# Designing a minibinder against Prochlorococcus endonuclease V

Target, endonuclease V from Prochlorococcus: MTRINLVKPSELSDQHLVAEYREIFMVGSALQRSLKSKNWQRTKEQLPKEFTLNIGHVKFFYNKGKYLHKRYLDLINEMKSRGMRPDPERQFKKEQWPSDFYKDWEPNAKDIELIRKRIEEKINQKPTWYRWTKKQDGDSPGNTSESGFLL

Starting binder, 93 residues: SKEALERLIALAEFIFSKYGGNLESLFFADNLEDVAYALVDSYYNLKSEKKKEDFKKDLLAGLKSFPKKDRQEAVKVLIYVFDGGEIDYSSVQ

The two are predicted to dock like this:
């Protein structure tokens, strides 16, 4: 699984943006399987309290369904602004979250730093593979419409 | 460890070649949990009980081929991620 990358979707490479879009629903699916597990009470009592890039990344989000819902909508908006075509029939499955698990959350500066460092490390492993498609002229800052071909 | 991660990625790539799965998740994987969730997603997307049984056999056989330390590390994470799921890891613990 990729990460819930926390940062504004506009900061993400095309590849990181699309990967997070594809996999963000995995948290809800994992929650549904855990809810049905005989181990659920233990899992619920041991939910990670802090954001991590390591073991517990997915389970940390089990009680942050509202944050993930808002995140999904932000990913879709950024994808559309880049001329991508997210599936219009794909919708966040709010029914996968018990009401007391459908909560918002705000990342702190340490959380953001962890993600930015990971993203930088991944980009440095294949620096020419990552793409950064941006919205053309209009409401967006910058101007690349007079450049040569853009991918 | 990095060695255990590399072995589990290679096993997941083999499994995905047979059963389908998100290779992009393996490309971005930083730790065993990332690979384990990709395996869970592949497993639960299978529609055939026969394919699920074959998936489990291939996964367990691959884990048996790991050096003991790497195997124990990978199995611990798989148990955590599958959260008491349908796969019995006792033969590889």
């Amino acid at each position: 699984m990729t990460r819930i990358n926390l940062v504004k979707p506009s900061e993400l490479s095309d590849q990181h943006l699309v990967a997070e879009y594809r996999e963000i629903f995995m948290v809800g699916s994992a929650l549904q399987r855990s809810l049905k597990s005989k181990n659920w009470q233990r899992t619920k009592e041991q939910l990670p309290k802090e954001f991590t890039l390591n073991i517990g990344h997915v389970k940390f989000f089990y009680n942050k369904g509202k944050y993930l819902h808002k995140r999904y909508l932000d990913l879709i908006n950024e994808m559309k602004s880049r001329g991508m075509r997210p599936d219009p029939e794909r919708q966040f499955k709010k029914e996968q979250w018990p009401s007391d698990f459908y909560k918002d959350w705000e990342p702190n500066a340490k959380d953001i730093e962890l993600i930015r460092k990971r993203i930088e490390e991944k980009i440095n492993q294949k620096p020419t593979w990552y793409r950064w498609t941006k919205k053309q002229d209009g409401d967006s800052p910058g101007n690349t419409s007079e450049s040569g071909f853009l991918l | 460890s990095k060695e255990a991660l590399e072995r589990l990625i290679a096993l997941a790539e083999f499994i995905f070649s047979k059963y389908g799965g998100n290779l992009e998740s393996l490309f971005f994987a930083d730790n065993l949990e990332d690979v384990a969730y990709a395996l869970v997603d592949s497993y639960y997307n299978l529609k055939s009980e026969k394919k699920k049984e074959d998936f489990k056999k291939d996964l367990l056989a691959g884990l048996k081929s790991f050096p003991k330390k790497d195997r124990q590390e990978a199995v611990k994470v798989l148990i955590y991620v599958f959260d008491g799921g349908e796969i019995d890891y006792s033969s590889v613990q």

The site combines the target's N-terminus, the helical surface from Q15 to S34, the stretch from L53 to K59, and the region from R118 to Y130. The binder faces it with helices 2, 3 and 5 and nearby loops. Every structure and outcome here comes from prediction, and nothing was measured at the bench.

Each candidate is compared with the parent, the best design so far. Residues belong to the binder unless marked as the target's.

## The C-terminal loop and the start of helix 3

Problem. L23 in helix 2 has no regular contact, and loop residue G84 grazes target N39. What does L23→E/G84→D do?

Solution. The modelled interaction gets stronger, and this candidate becomes the parent. Binder E23 makes no lasting contact, D84 only brushes target R33 and S37, and D83 loses target T43. The contacts do not explain the gain, though extra negative charge may suit this basic site.

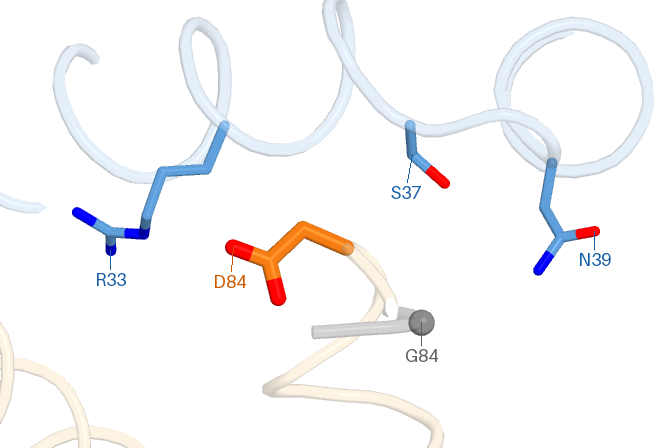
G84→D near target R33, S37 and N39, with the old side chain gray, the new one orange and target residues blue. In every panel, a dashed line is a polar contact in that particular model; some don't hold up in repeat predictions, and the text doesn't count them.

Problem. E33 in helix 3 rests on target I55 and hydrogen-bonds to the backbone of target G56 and H57. Loop residue D83 bonds to target S34 and S37 and forms a salt bridge with target K59. How does E33→K/D83→E fare?

Solution. The modelled interaction gets far weaker, and the binder cannot be placed reliably. Lysine cannot accept hydrogen bonds from backbone amides, and glutamate may overreach D83's partners. Either could be responsible.

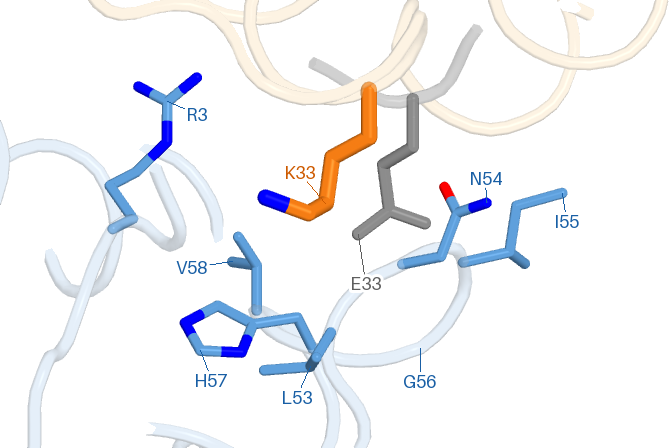
E33→K beside target N54 through V58.

Problem. E33 and V77, in helix 5, both lie against target I55. What follows from E33→I/V77→I?

Solution. The result is a weaker modelled interaction. I33 touches target N54 and I55 but makes no hydrogen bonds, while I77 only skims target I55. Nonpolar contact probably cannot replace the carboxylate's hold on the backbone.

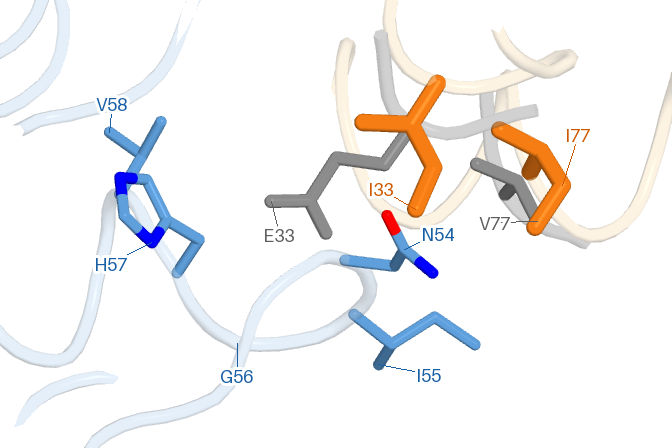
E33→I/V77→I beside target N54 through V58.

## Helix 3 and the target's N-terminus

Problem. In helix 3, D34 pairs with target R3 and bonds backbone to backbone with target M1, while D41 lies against target M26. What does D34→A/D41→R change?

Solution. The modelled interaction is about as strong as before, so the parent stays. A34 keeps the backbone bond but loses the salt bridge, and R41 adds one with target E23. The changes may offset each other, or both may matter little.

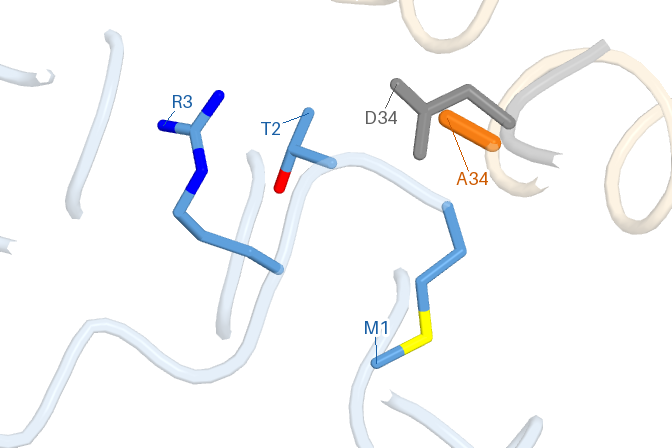
D34→A near target M1, T2 and R3.

Problem. Loop residues A29 and D84 make only glancing contacts, A29 with target K122 and D84 with target R33 and S37. What happens with A29→I/D84→A?

Solution. The modelled interaction weakens sharply. I29 has no steady partner, and A84 brushes target S37 and N39. N22 and S25 lose their bonds to target E23, and F27 leaves target K126. A branched residue at 29 may disturb neighbouring helix 2, although the lost charge at 84 could also contribute.

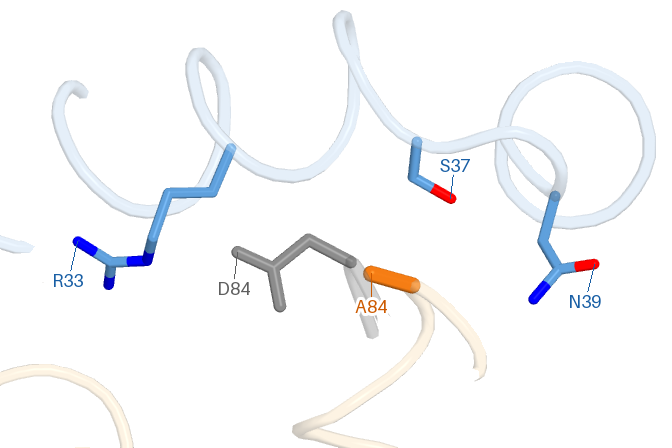
D84→A near target R33, S37 and N39.

Problem. E24 in helix 2 pairs with target R22, D34 with target R3, and D83 with target K59. How does E24→R/D34→E/D83→G compare?

Solution. This candidate's modelled interaction is much weaker. R24 reaches target G148 and F149 but sits near the like charge of target R22. E34 only grazes the target's N-terminus, and G83 loses its hold. Abandoning these charge pairs probably hurts, but their shares cannot be separated.

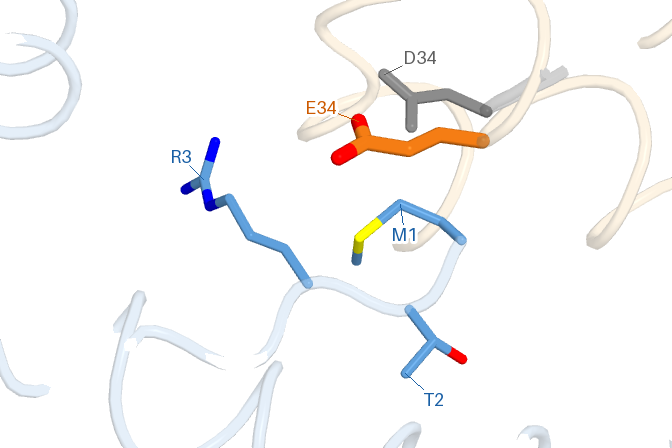
D34→E near target M1, T2 and R3.

Problem. A38 in helix 3 lightly touches target M1 and M26, and A74 in helix 5 has no regular contact. What comes of A38→S/A74→I?

Solution. A stronger modelled interaction makes this the new parent. S38 hydrogen-bonds to the backbone of target M1, I74 stays out of contact, and S25 loses its bond to target E23. The small hydroxyl plausibly helps secure the target's N-terminus, though I74 could act through the binder's fold.

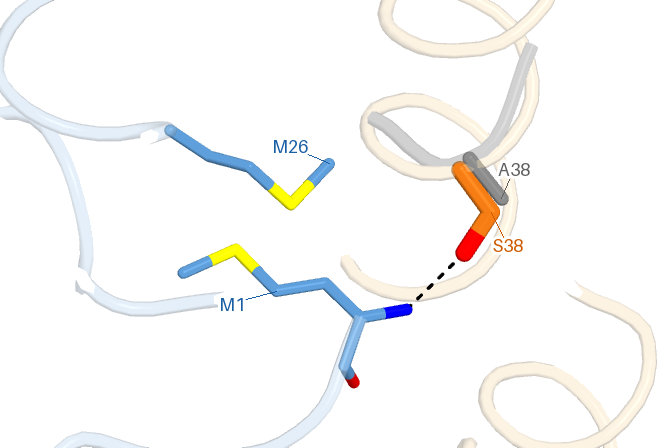
A38→S near target M1 and M26.

## The loop after helix 2 and its surroundings

Problem. F27 in helix 2 lies against target K126 and W129, A29 grazes target K122, and D83 engages target S34, S37 and K59. What does F27→N/A29→E/D83→T do?

Solution. The modelled interaction gets much weaker. N27 still touches target W129 and bonds to target K126. E29 bonds to the backbone of target M1 but approaches the like charge of target E23, and T83 retains only target S34. Repulsion and the lost salt bridge at 83 are both plausible causes.

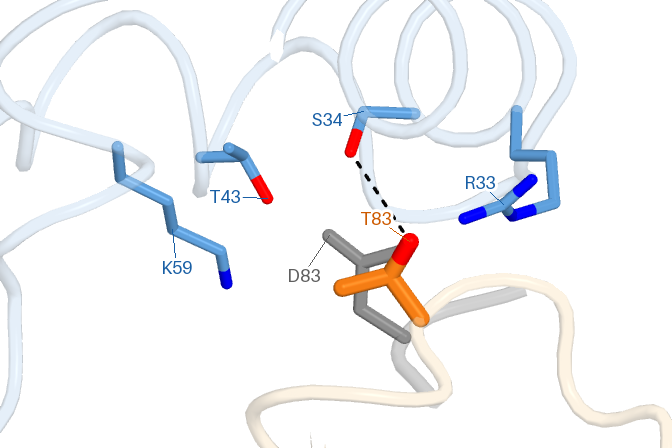
D83→T near target R33, S34, T43 and K59.

Problem. E33 reaches the backbone of target G56 and H57, while S42, also in helix 3, has no steady partner. How does E33→D/S42→A fare?

Solution. The modelled interaction becomes far weaker. D33 still touches target I55 but loses the backbone bonds, D30 loses its pairing with target R3, and A42 makes no contact. Aspartate is probably too short, which suggests that position 33 needs reach as well as charge.

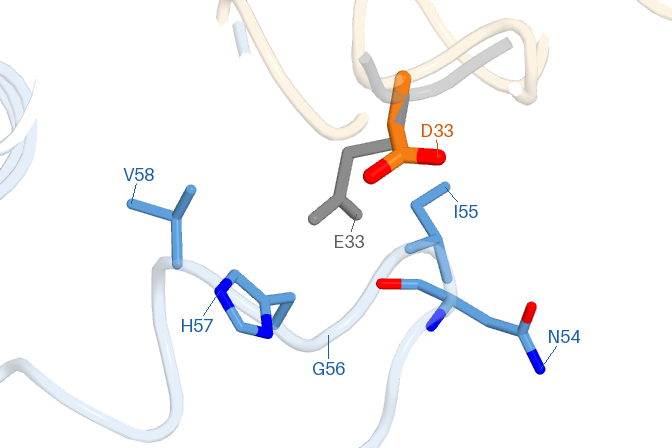
E33→D beside target N54 through V58.

Problem. Neither A10 in helix 1 nor L78 in helix 5 regularly touches the target. What is the effect of A10→P/L78→F?

Solution. The modelled interaction is essentially unchanged, and the parent is retained. Neither new residue contacts the target, which probably explains the indifference, although proline can destabilize a real helix.

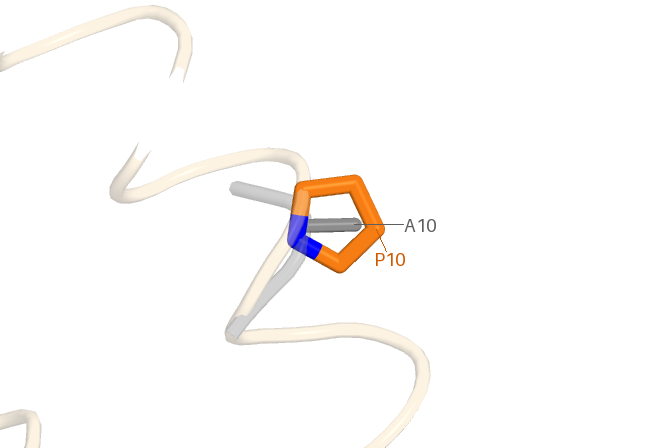
A10→P, with no target residue close enough to draw.

Problem. Loop residue D30 forms salt bridges with target R3, R118 and K122. D34 also pairs with target R3, and D84 brushes target R33 and S37. What follows from D30→S/D34→S/D84→K?

Solution. The modelled interaction weakens greatly. S30 hydrogen-bonds to target R118 and S34 to target M1, but the salt bridges vanish, and K84 has no partner. Since an earlier candidate tolerated alanine at 34, suspicion falls more on losing D30 or reversing the charge at 84.

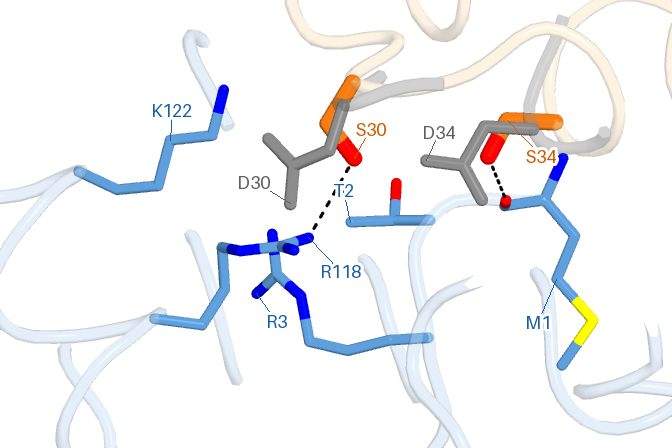
D30→S/D34→S near target M1, R3, R118 and K122.

## Along helices 2 to 5

Problem. A36 in helix 3, E49 in helix 4 and F82 in helix 5 all lack regular target contacts. What does A36→I/E49→K/F82→E change?

Solution. The modelled interaction holds level, so the parent stays. The new residues remain out of contact, probably why they are tolerated. Nearby, D83 regains target T43 and Y80 loses target G56.

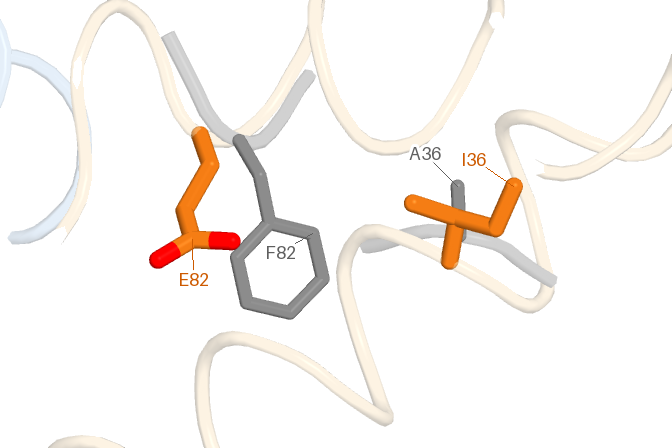
F82→E/A36→I, with no target residue close enough to draw.

Problem. E24 pairs with target R22, and V77 rests on target I55. How does E24→D/V77→I compare?

Solution. Little changes in the modelled interaction, and the substitutions are not kept. D24 preserves the salt bridge and I77 the nonpolar contact. This tolerance of I77 points to E33→I as the likelier cause of the earlier loss when they were combined.

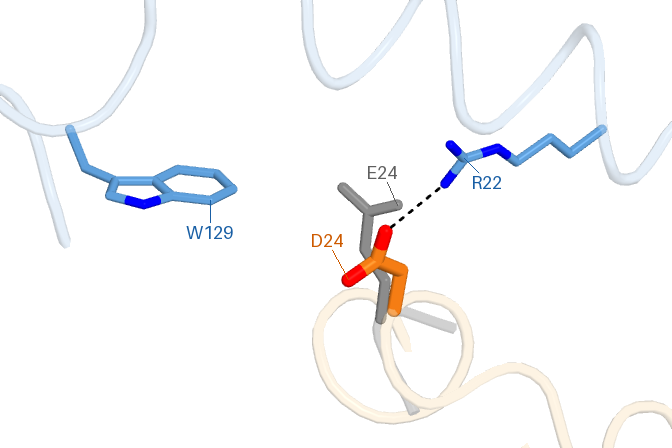
E24→D near target R22 and W129.

## The aromatic contacts and helix 5

Problem. Y37 in helix 3 touches target M1 and V58 and hydrogen-bonds to target K59. D83 holds target S34, S37 and K59, while D84 grazes target R33 and S37. What happens with Y37→F/D83→S/D84→E?

Solution. The modelled interaction gets far weaker. F37 lies against target A30 and V58, S83 merely brushes target R33, and E84 reaches target K38 and N39. Both Y37's hydroxyl and D83's carboxylate are gone, so neglect of target K59 is a likely contributor.

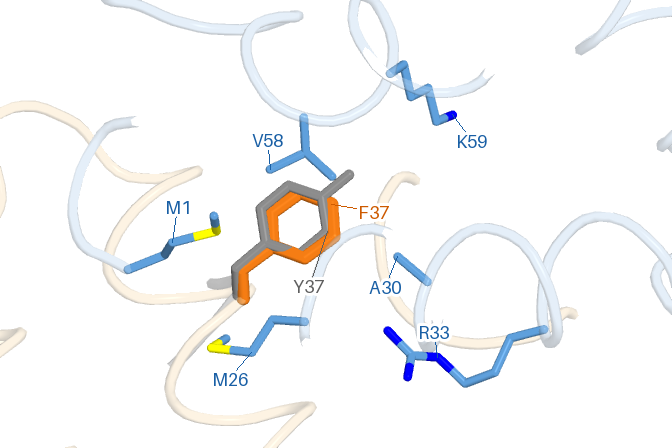
Y37→F near target M1, A30, V58 and K59.

Problem. F28 in helix 2 nestles among target T2, Q15, H16, A19 and W129, and V77 meets target I55. What does F28→Q/V77→W do?

Solution. A much weaker modelled interaction results. Q28 bonds to target Y130 but keeps little of the ring's packing. W77 still touches target I55, while N31 and E33 lose backbone bonds to target L53 and H57. Glutamine may fill the pocket poorly, and tryptophan may crowd the loop.

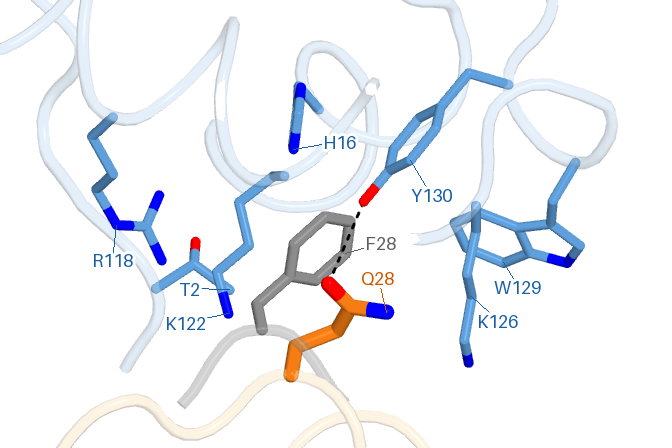
F28→Q near target T2, H16, K122, W129 and Y130.

Problem. F28 occupies that same pocket, and Y37 contacts target M1, V58 and K59. How does F28→W/Y37→A fare?

Solution. The modelled interaction is far weaker. W28 keeps the pocket contacts and adds target Y130, whereas A37 only skims target M1 and M26. Losing the tyrosine seems the likelier cause, though the larger ring at 28 may also shift the binder.

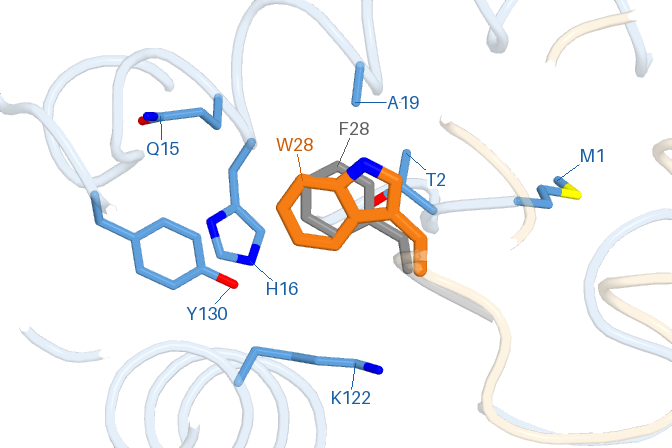
F28→W near target Q15, H16, A19 and Y130.

Problem. S42 and F82 have no steady partners, and V81 in helix 5 grazes target K59. What comes of S42→A/V81→A/F82→E?

Solution. The modelled interaction gets stronger, and this candidate becomes the parent. A42 stays out of contact, while A81 and E82 lightly touch target R33. Elsewhere, Y37 gains target A30, V40 gains target R33, and D83 bonds to target T43. The binder may seat more closely, but no single substitution can be credited.

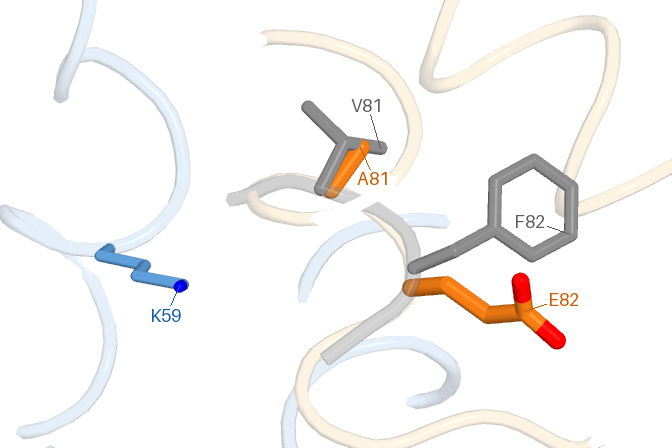
V81→A/F82→E near target K59.

## The whole interface

This last parent is the best design overall, with a confidently predicted interface and a modelled interaction far stronger than the starting binder's. It carries L23→E/A38→S/S42→A/A74→I/V81→A/F82→E/G84→D.

Final binder: SKEALERLIALAEFIFSKYGGNEESLFFADNLEDVAYSLVDAYYNLKSEKKKEDFKKDLLAGLKSFPKKDRQEIVKVLIYAEDDGEIDYSSVQ

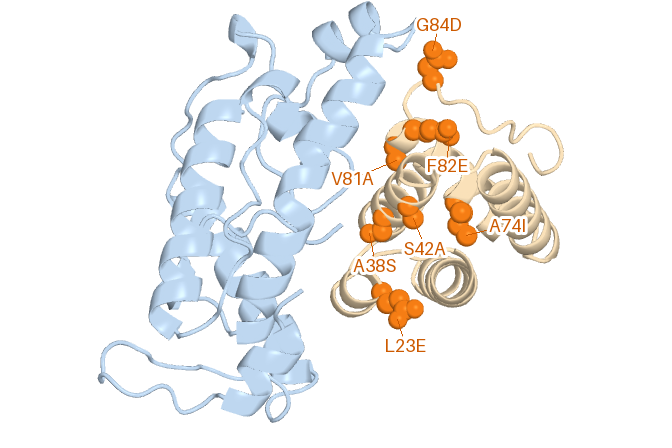
The final complex, with the target pale blue, the binder pale orange and side chains that differ from the start as orange spheres.

The predictions favor acidic side chains at particular places: glutamate at 33 to reach the backbone of target G56 to V58, aspartate at 30 among target R3, R118 and K122, and aspartate at 83 for target S34, T43 and K59. Either acid serves at 24, opposite target R22. D84 ends up paired with target K38, while D34's salt bridge appears more negotiable.

They also favor F27 and F28 around target W129, Y37 against target V58, valine or isoleucine at 77 beside target I55, and serine at 38 for the backbone of target M1. F27, Y37 and the other anchors were only ever changed alongside other residues, so their individual importance is inferred.

The changes to avoid, on these predictions, are shortening E33 or removing its carboxylate, replacing D83, enlarging A29, giving up the rings at 28 or 37, and placing positive charges against the target's basic patches.